Engineer: How does a binder cover a surface where methionine, valine and proline lie among histidines and charged side chains, without stranding the polar groups? The target is a DUF7344 domain-containing protein from Salinigranum, and the binder is a helical, 67-residue minibinder.

Target: MARTSGRGAADDRLVGELVTSPQRREVVRHLIDSDGAATFDDVVSVLTGEEERTMTAVRLHHVHLPKLESAGAVEWDEETEVIELTSRARVAVDSVTGMEPFGDLVEN

Starting binder: MSLEEKIEKIEFFAKAIKDESERLERIVNEFIENGLEHETEYMYKILDSIEILESFQKNLIEVVEAN

Folding the sequences together gives this model.
Amino acid sequence: MARTSGRGAADDRLVGELVTSPQRREVVRHLIDSDGAATFDDVVSVLTGEEERTMTAVRLHHVHLPKLESAGAVEWDEETEVIELTSRARVAVDSVTGMEPFGDLVEN
Amino acid sequence: MSLEEKIEKIEFFAKAIKDESERLERIVNEFIENGLEHETEYMYKILDSIEILESFQKNLIEVVEAN
């Protein structure tokens, strides 16, 4: 397995989890805008455009956060309900900012 | 896990699958009603919904197979 210039296999998985999900991109964007951390409830509220808050929370809890955590993008403490962006995720996001479908995940 | 807890989790994920399938249907209907505009955005929404269904299915399988 050869490492490609600029990005390793773990970073590719992290980027892949964002490519495939508008909701995961929105989670990461919100964390960036919130100085790297937000509560679970804050993130549920931000995933606007969902018709039902209960199902948004179900998807976040059982799907999106596990995938982001497994990819090393966030750390999630269920007891405190705090979700933190990892420094690895911030670096990976910077490397793809402006590329489709990432839009502008980082604003000035 | 108790049998009662197992059944509750099966019901939970079965309901989640049903609800997400209905949401996927709404996404597709919305795309059609929009005259098939914004195709790239809708394809990502559809794929995201499929991924959510796969994750719920995985959770359900794990519950069924748990000892």
């Amino acid at each position: 397995m050869a490492r490609t210039s600029g990005r390793g296999a773990a970073d590719d998985r992290l980027v892949g989890e964002l490519v495939t999900s508008p909701q995961r991109r929105e989670v990461v964007r919100h964390l960036i805008d919130s100085d790297g951390a937000a509560t679970f409830d804050d993130v549920v509220s931000v995933l606007t455009g969902e018709e039902e808050r209960t199902m948004t929370a179900v998807r976040l809890h059982h799907v999106h956060l596990p995938k982001l955590e497994s990819a090393g993008a966030v750390e999630w403490d269920e007891e405190t309900e705090v979700i933190e962006l990892t420094s690895r995720a911030r670096v990976a996001v910077d490397s793809v900012t402006g590329m489709e479908p990432f839009g502008d995940l980082v604003e000035n | 896990m108790s049998l009662e807890e197992k059944i509750e989790k099966i019901e939970f994920f079965a309901k989640a699958i049903k609800d997400e399938s209905e949401r996927l249907e709404r996404i597709v209907n919305e795309f059609i009603e929009n005259g098939l505009e914004h195709e790239t955005e809708y394809m990502y929404k559809i794929l995201d919904s499929i991924e959510i269904l796969e994750s719920f299915q995985k959770n359900l399988i794990e519950v069924v197979e748990a000892n």

Analyst: It has to match both shape and chemistry. All structures and outcomes here are predicted, not measured. Each variant is compared with the reference, the best design so far.

Engineer: Do E51W, I52H and S55Y, in the binder's second helix, leave affinity intact?

Analyst: No, predicted affinity drops sharply. Binder E51 forms a salt bridge with target R24, I52 rests against target R59, V63 and H64, and S55 touches that same valine. The variant has no reliable pose. Crowding by the rings or the lost charge could be responsible.

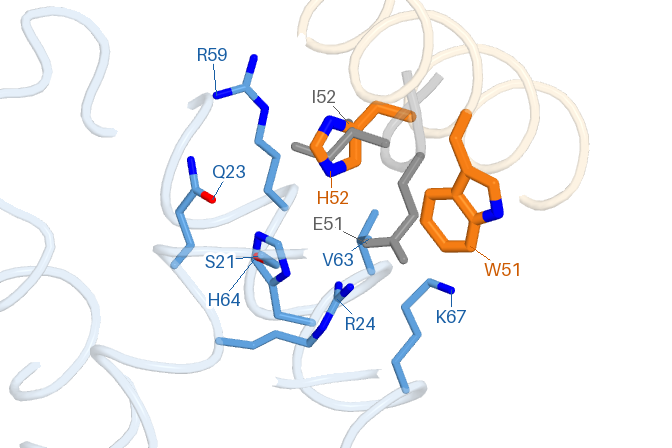
E51W and I52H near target R24, R59, V63 and H64, with old side chains gray, new ones orange and target residues blue. The close-ups each come from a single predicted structure, whose polar contacts are dashed; the discussion ignores those that don't recur across predictions.

Engineer: Is the variant with F12N, E20Q and I52Q an upgrade or a downgrade?

Analyst: A large predicted downgrade. In the first helix, binder F12 lies against target V58 and H62, and binder E20 pairs with target R59. The replacements remove that negative charge and make positions 12 and 52 polar. No dependable pose emerges, and their effects cannot be separated.

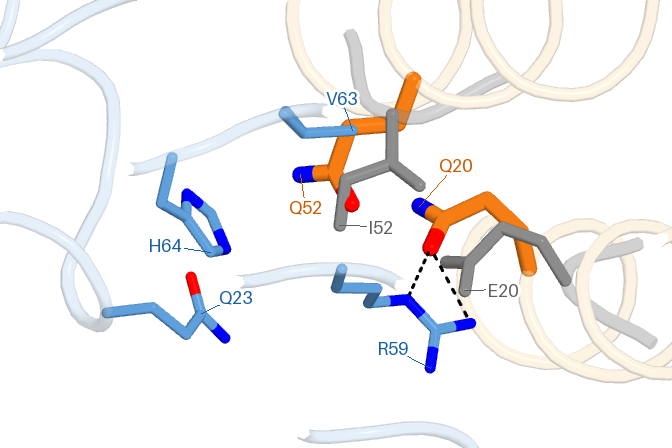
I52Q and E20Q with target Q23, R59, V63 and H64.

Engineer: Weaker or stronger: the binder with E20N and D48S?

Analyst: Weaker, by prediction, with an uncertain pose. Binder D48, in the second helix, hydrogen-bonds to target S21 and Q23. Serine may fall short of them, while neutral asparagine cannot keep the salt bridge to target R59.

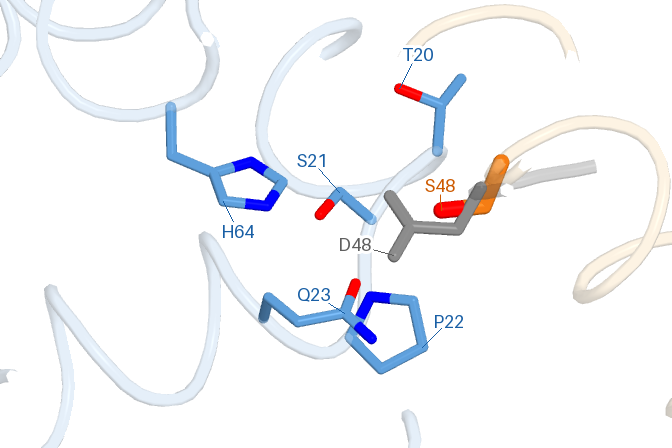
D48S with target S21, P22 and Q23.

Engineer: Would the variant with R23S and R26H outcompete the reference?

Analyst: Plausibly not; they look evenly matched in the model. Binder R23, in the first helix, presses against the similarly charged target R59, and serine offers a hydrogen bond instead. But binder R26's salt bridge to target E51 disappears, as do binder Y44's contacts with target V19 and P101 and binder D48's bond to target S21. Gains and losses may cancel, and the starting design stays.

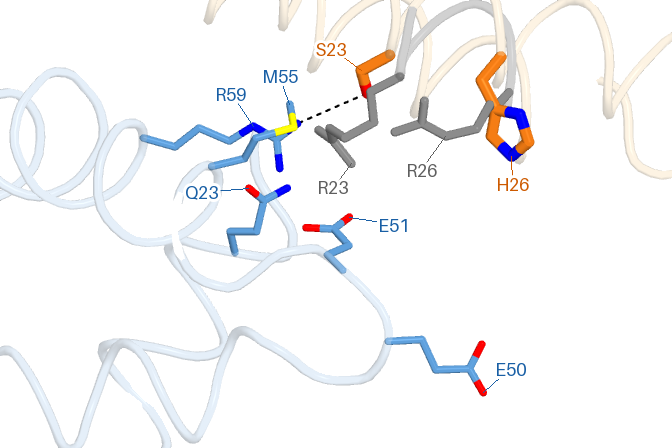
R23S and R26H with target E51, M55 and R59.

Engineer: Does D19E leave affinity intact?

Analyst: Predicted affinity actually increases. Either acid at this first-helix position touches target M55, and binder Y44 loses contact with target P22, so the contacts do not explain the gain. Glutamate's extra methylene may fit the methionine better. D19E enters the reference.

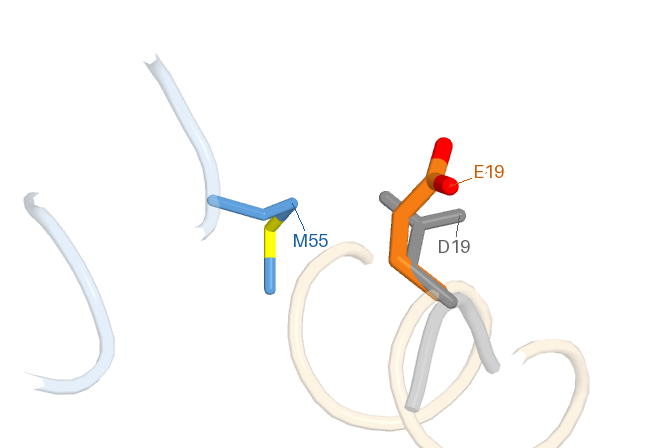
D19E beside target M55.

Engineer: For binding, is F13V an upgrade or a downgrade?

Analyst: A steep downgrade in the prediction. Binder F13, in the first helix, leans on target H62, and with valine no trustworthy pose is found. A short, branched side chain probably cannot replace the ring's reach and broad face.

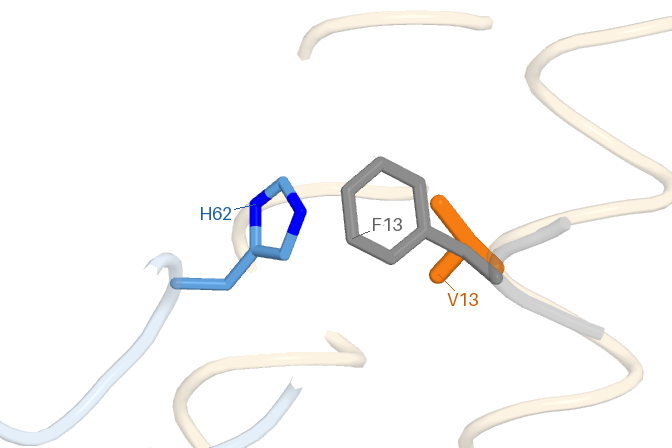
F13V beside target H62.

Engineer: Weaker or stronger with F13L and E19D?

Analyst: Much weaker, as modelled, and without a settled pose. E19D undoes the gain beside target M55, while leucine removes the ring against target H62. Hydrophobicity alone may be insufficient at position 13, but the reversion clouds that inference.

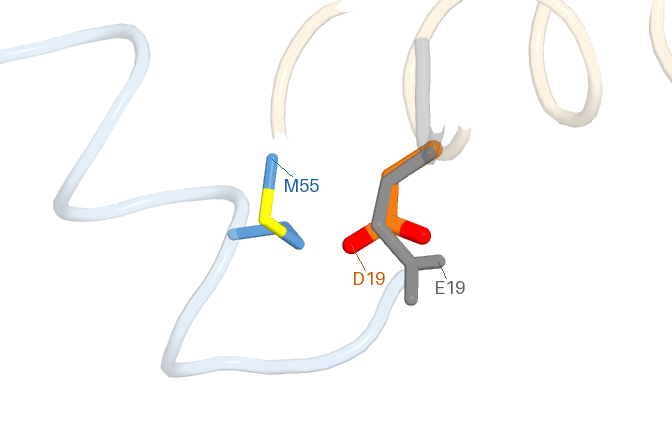
E19D beside target M55.

Engineer: Would the F56I variant outcompete the reference?

Analyst: No, it is predicted to lose badly. Binder F56 reaches from the second helix to target M55, V58 and V63; the variant cannot be placed with confidence. Isoleucine is also nonpolar, so this patch seems to need phenylalanine's size or shape.

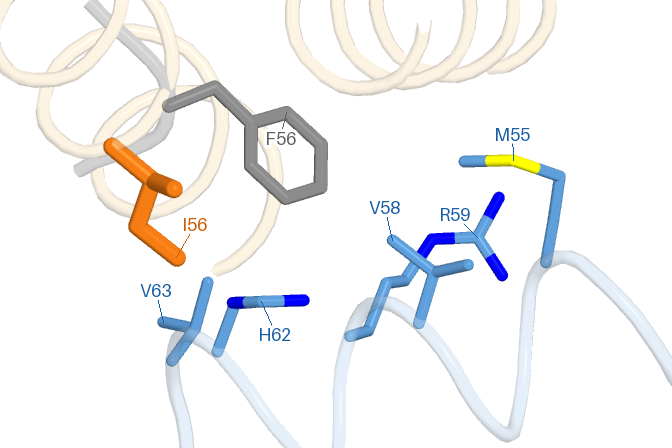
F56I laid onto the earlier design's pose, with target M55, V58 and V63.

Engineer: Does affinity survive F12Q intact?

Analyst: No, computed affinity drops. Phenylalanine covers target V58 and H62, whereas glutamine keeps no lasting contact. A flexible amide presumably gains less from leaving water for that surface.

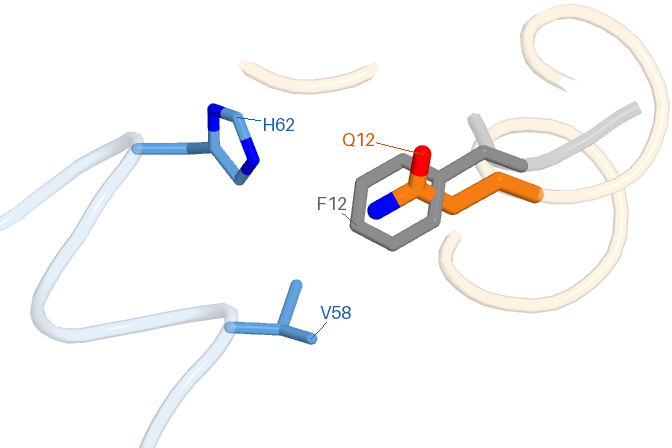
F12Q with target V58 and H62.

Engineer: Are F12I and F56P together an upgrade or a downgrade?

Analyst: A severe predicted downgrade, leaving no credible pose. The binder loses both rings that meet target V58. Proline also lacks a backbone amide hydrogen and may distort the second helix, though its share of the damage is unknown.

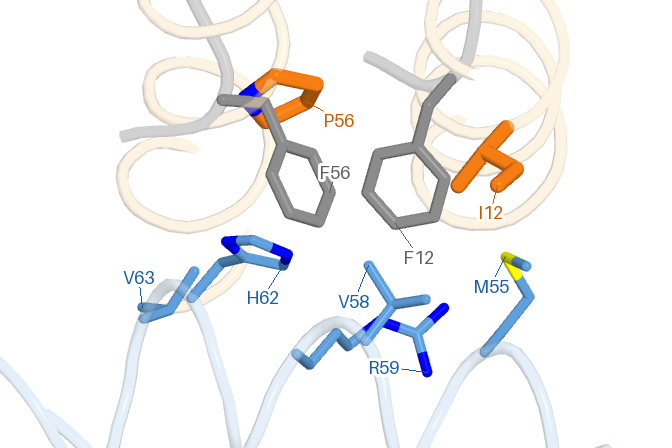
F56P and F12I with target M55, V58, H62 and V63.

Engineer: Weaker or stronger: the binder with E19Y and E51W?

Analyst: Weaker, the model predicts. Tyrosine still touches target M55. Binder E51, despite lying near the negative target E17, pairs with target R24 and rests against target K67; tryptophan finds no stable partner. Losing the salt bridge is a plausible cause, although tyrosine may contribute.

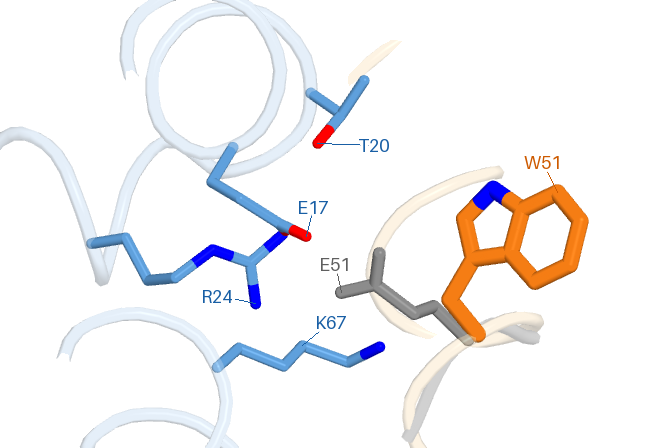
Binder E51W with target E17, R24 and K67.

Engineer: Would a variant with F12L, F13Y and I52A outcompete the reference?

Analyst: No, it is expected to lose by a wide margin. Leucine keeps target V58 but trades H62 for T54. Tyrosine touches target V58 and H62, hydrogen-bonding to the latter. Alanine retains target V63 but loses R59 and H64. The binder shifts, bringing its K15 onto target M55 and breaking its D48 bond to target S21, among other changes. New contacts apparently do not compensate for the disturbed fit.

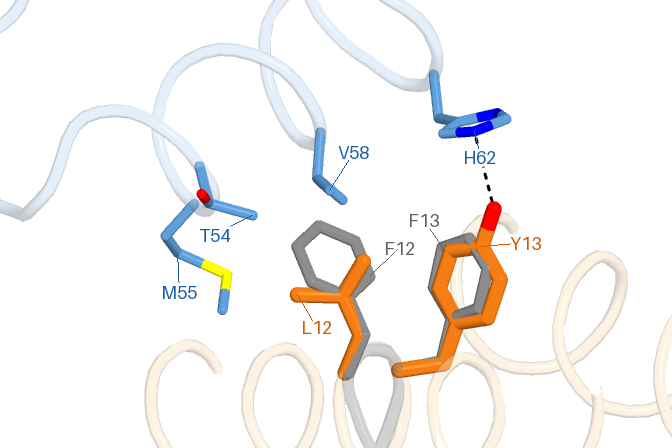
F12L and F13Y with target T54, V58 and H62, the old binder laid onto the new pose.

Engineer: Do A16S, E20M and R23S leave affinity intact?

Analyst: No, predicted affinity falls steeply, and the pose is unresolved. Binder A16, in the first helix, only grazes target M55 and V58, while binder E20 and R23 both meet target R59. Since R23S is tolerated alongside R26H, suspicion falls on the lost salt bridge or a hydroxyl beside nonpolar residues.

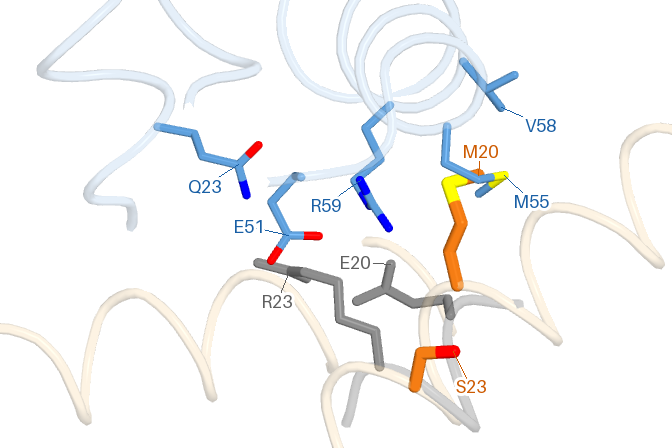
R23S and E20M laid onto the earlier design's pose, with target M55, V58 and R59.

Engineer: Is R23D an upgrade or a downgrade?

Analyst: A predicted downgrade. Aspartate turns a like-charge encounter with target R59 into a salt bridge, giving up arginine's packing there, and binder Y44 loses target V19. The evenly matched R23S and R26H variant shares those losses, so the contacts leave this result unexplained. Pairing opposite charges does not guarantee a gain.

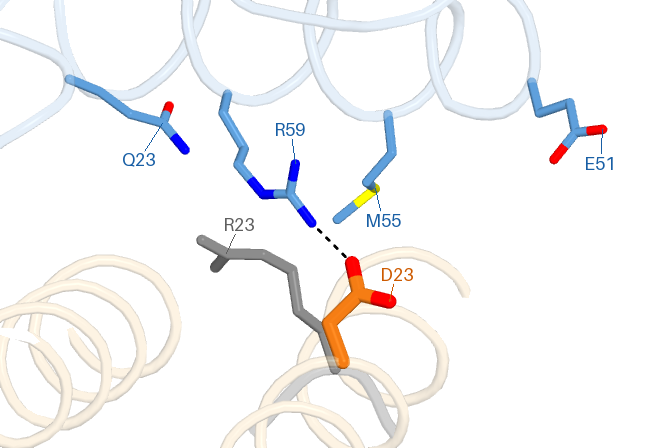
R23D with target E51, M55 and R59.

Engineer: Weaker or stronger with I32V, L36M and D48E?

Analyst: Much stronger, by prediction. Binder E48 keeps aspartate's hydrogen bond to target S21 and contact with P22, bonds to the backbone of target Q23, and adds packing against Q23 and H64. Binder Y44 regains target P22. Position 32 in the first helix and position 36 in the loop make no sustained target contact, before or after. Glutamate's reach is therefore the likeliest explanation, though it is not isolated. All three replacements join the reference.

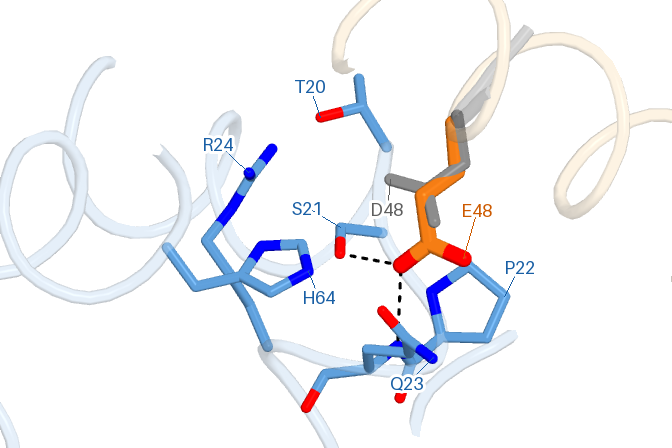
D48E with target S21, P22, Q23 and H64.

Engineer: Would the variant with A14T and N59Q outcompete the reference?

Analyst: Yes, the prediction suggests it would. Binder N59, in the second helix, only brushes target H62, whereas the longer glutamine hydrogen-bonds to both its backbone and side chain. Position 14, in the first helix, has no regular target partner either way. The new bonds plausibly account for the gain, but threonine may contribute, and both replacements are kept.

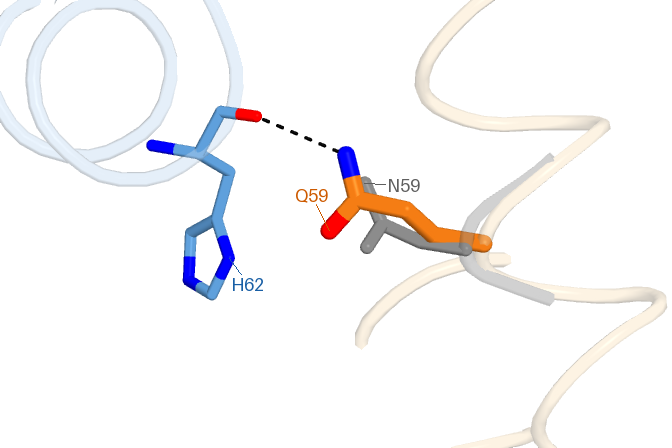
N59Q beside target H62.

Engineer: Which design comes out best overall?

Analyst: The one carrying A14T, D19E, I32V, L36M, D48E and N59Q. It is predicted to bind far better than the start, with a confidently modelled interface.

Final binder: MSLEEKIEKIEFFTKAIKEESERLERIVNEFVENGMEHETEYMYKILESIEILESFQKQLIEVVEAN

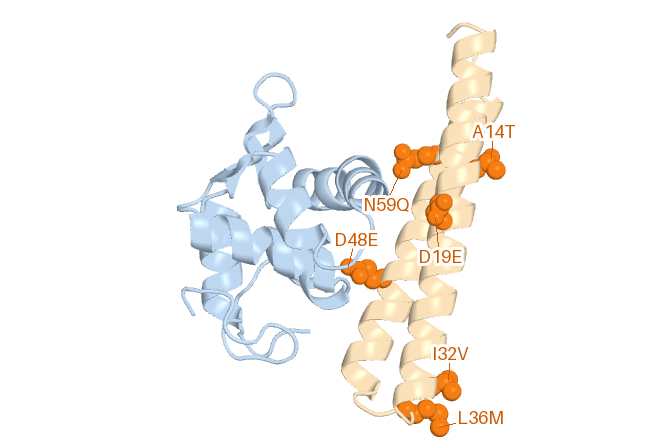
The final complex, with the target pale blue, the binder pale orange and side chains that differ from the start as orange spheres.

Engineer: What does this target want from a binder?

Analyst: The predictions favor a nonpolar center: phenylalanines at binder positions 12, 13 and 56 over target M55, V58, H62 and V63, with isoleucine at 52 against target R59, V63 and H64. Around it, they favor keeping binder E20 and E51 paired with target R59 and R24, although that evidence comes from combined replacements.

They also favor polar side chains lengthened by a methylene: binder E19 at target M55, binder E48 at target S21 and Q23, and binder Q59 at target H62. Only the first has support from a single replacement. They argue against shrinking the central side chains or making them polar, putting proline at 56, loading positions 51, 52 and 55 with rings together, and placing aspartate at 23 merely because a target arginine is nearby.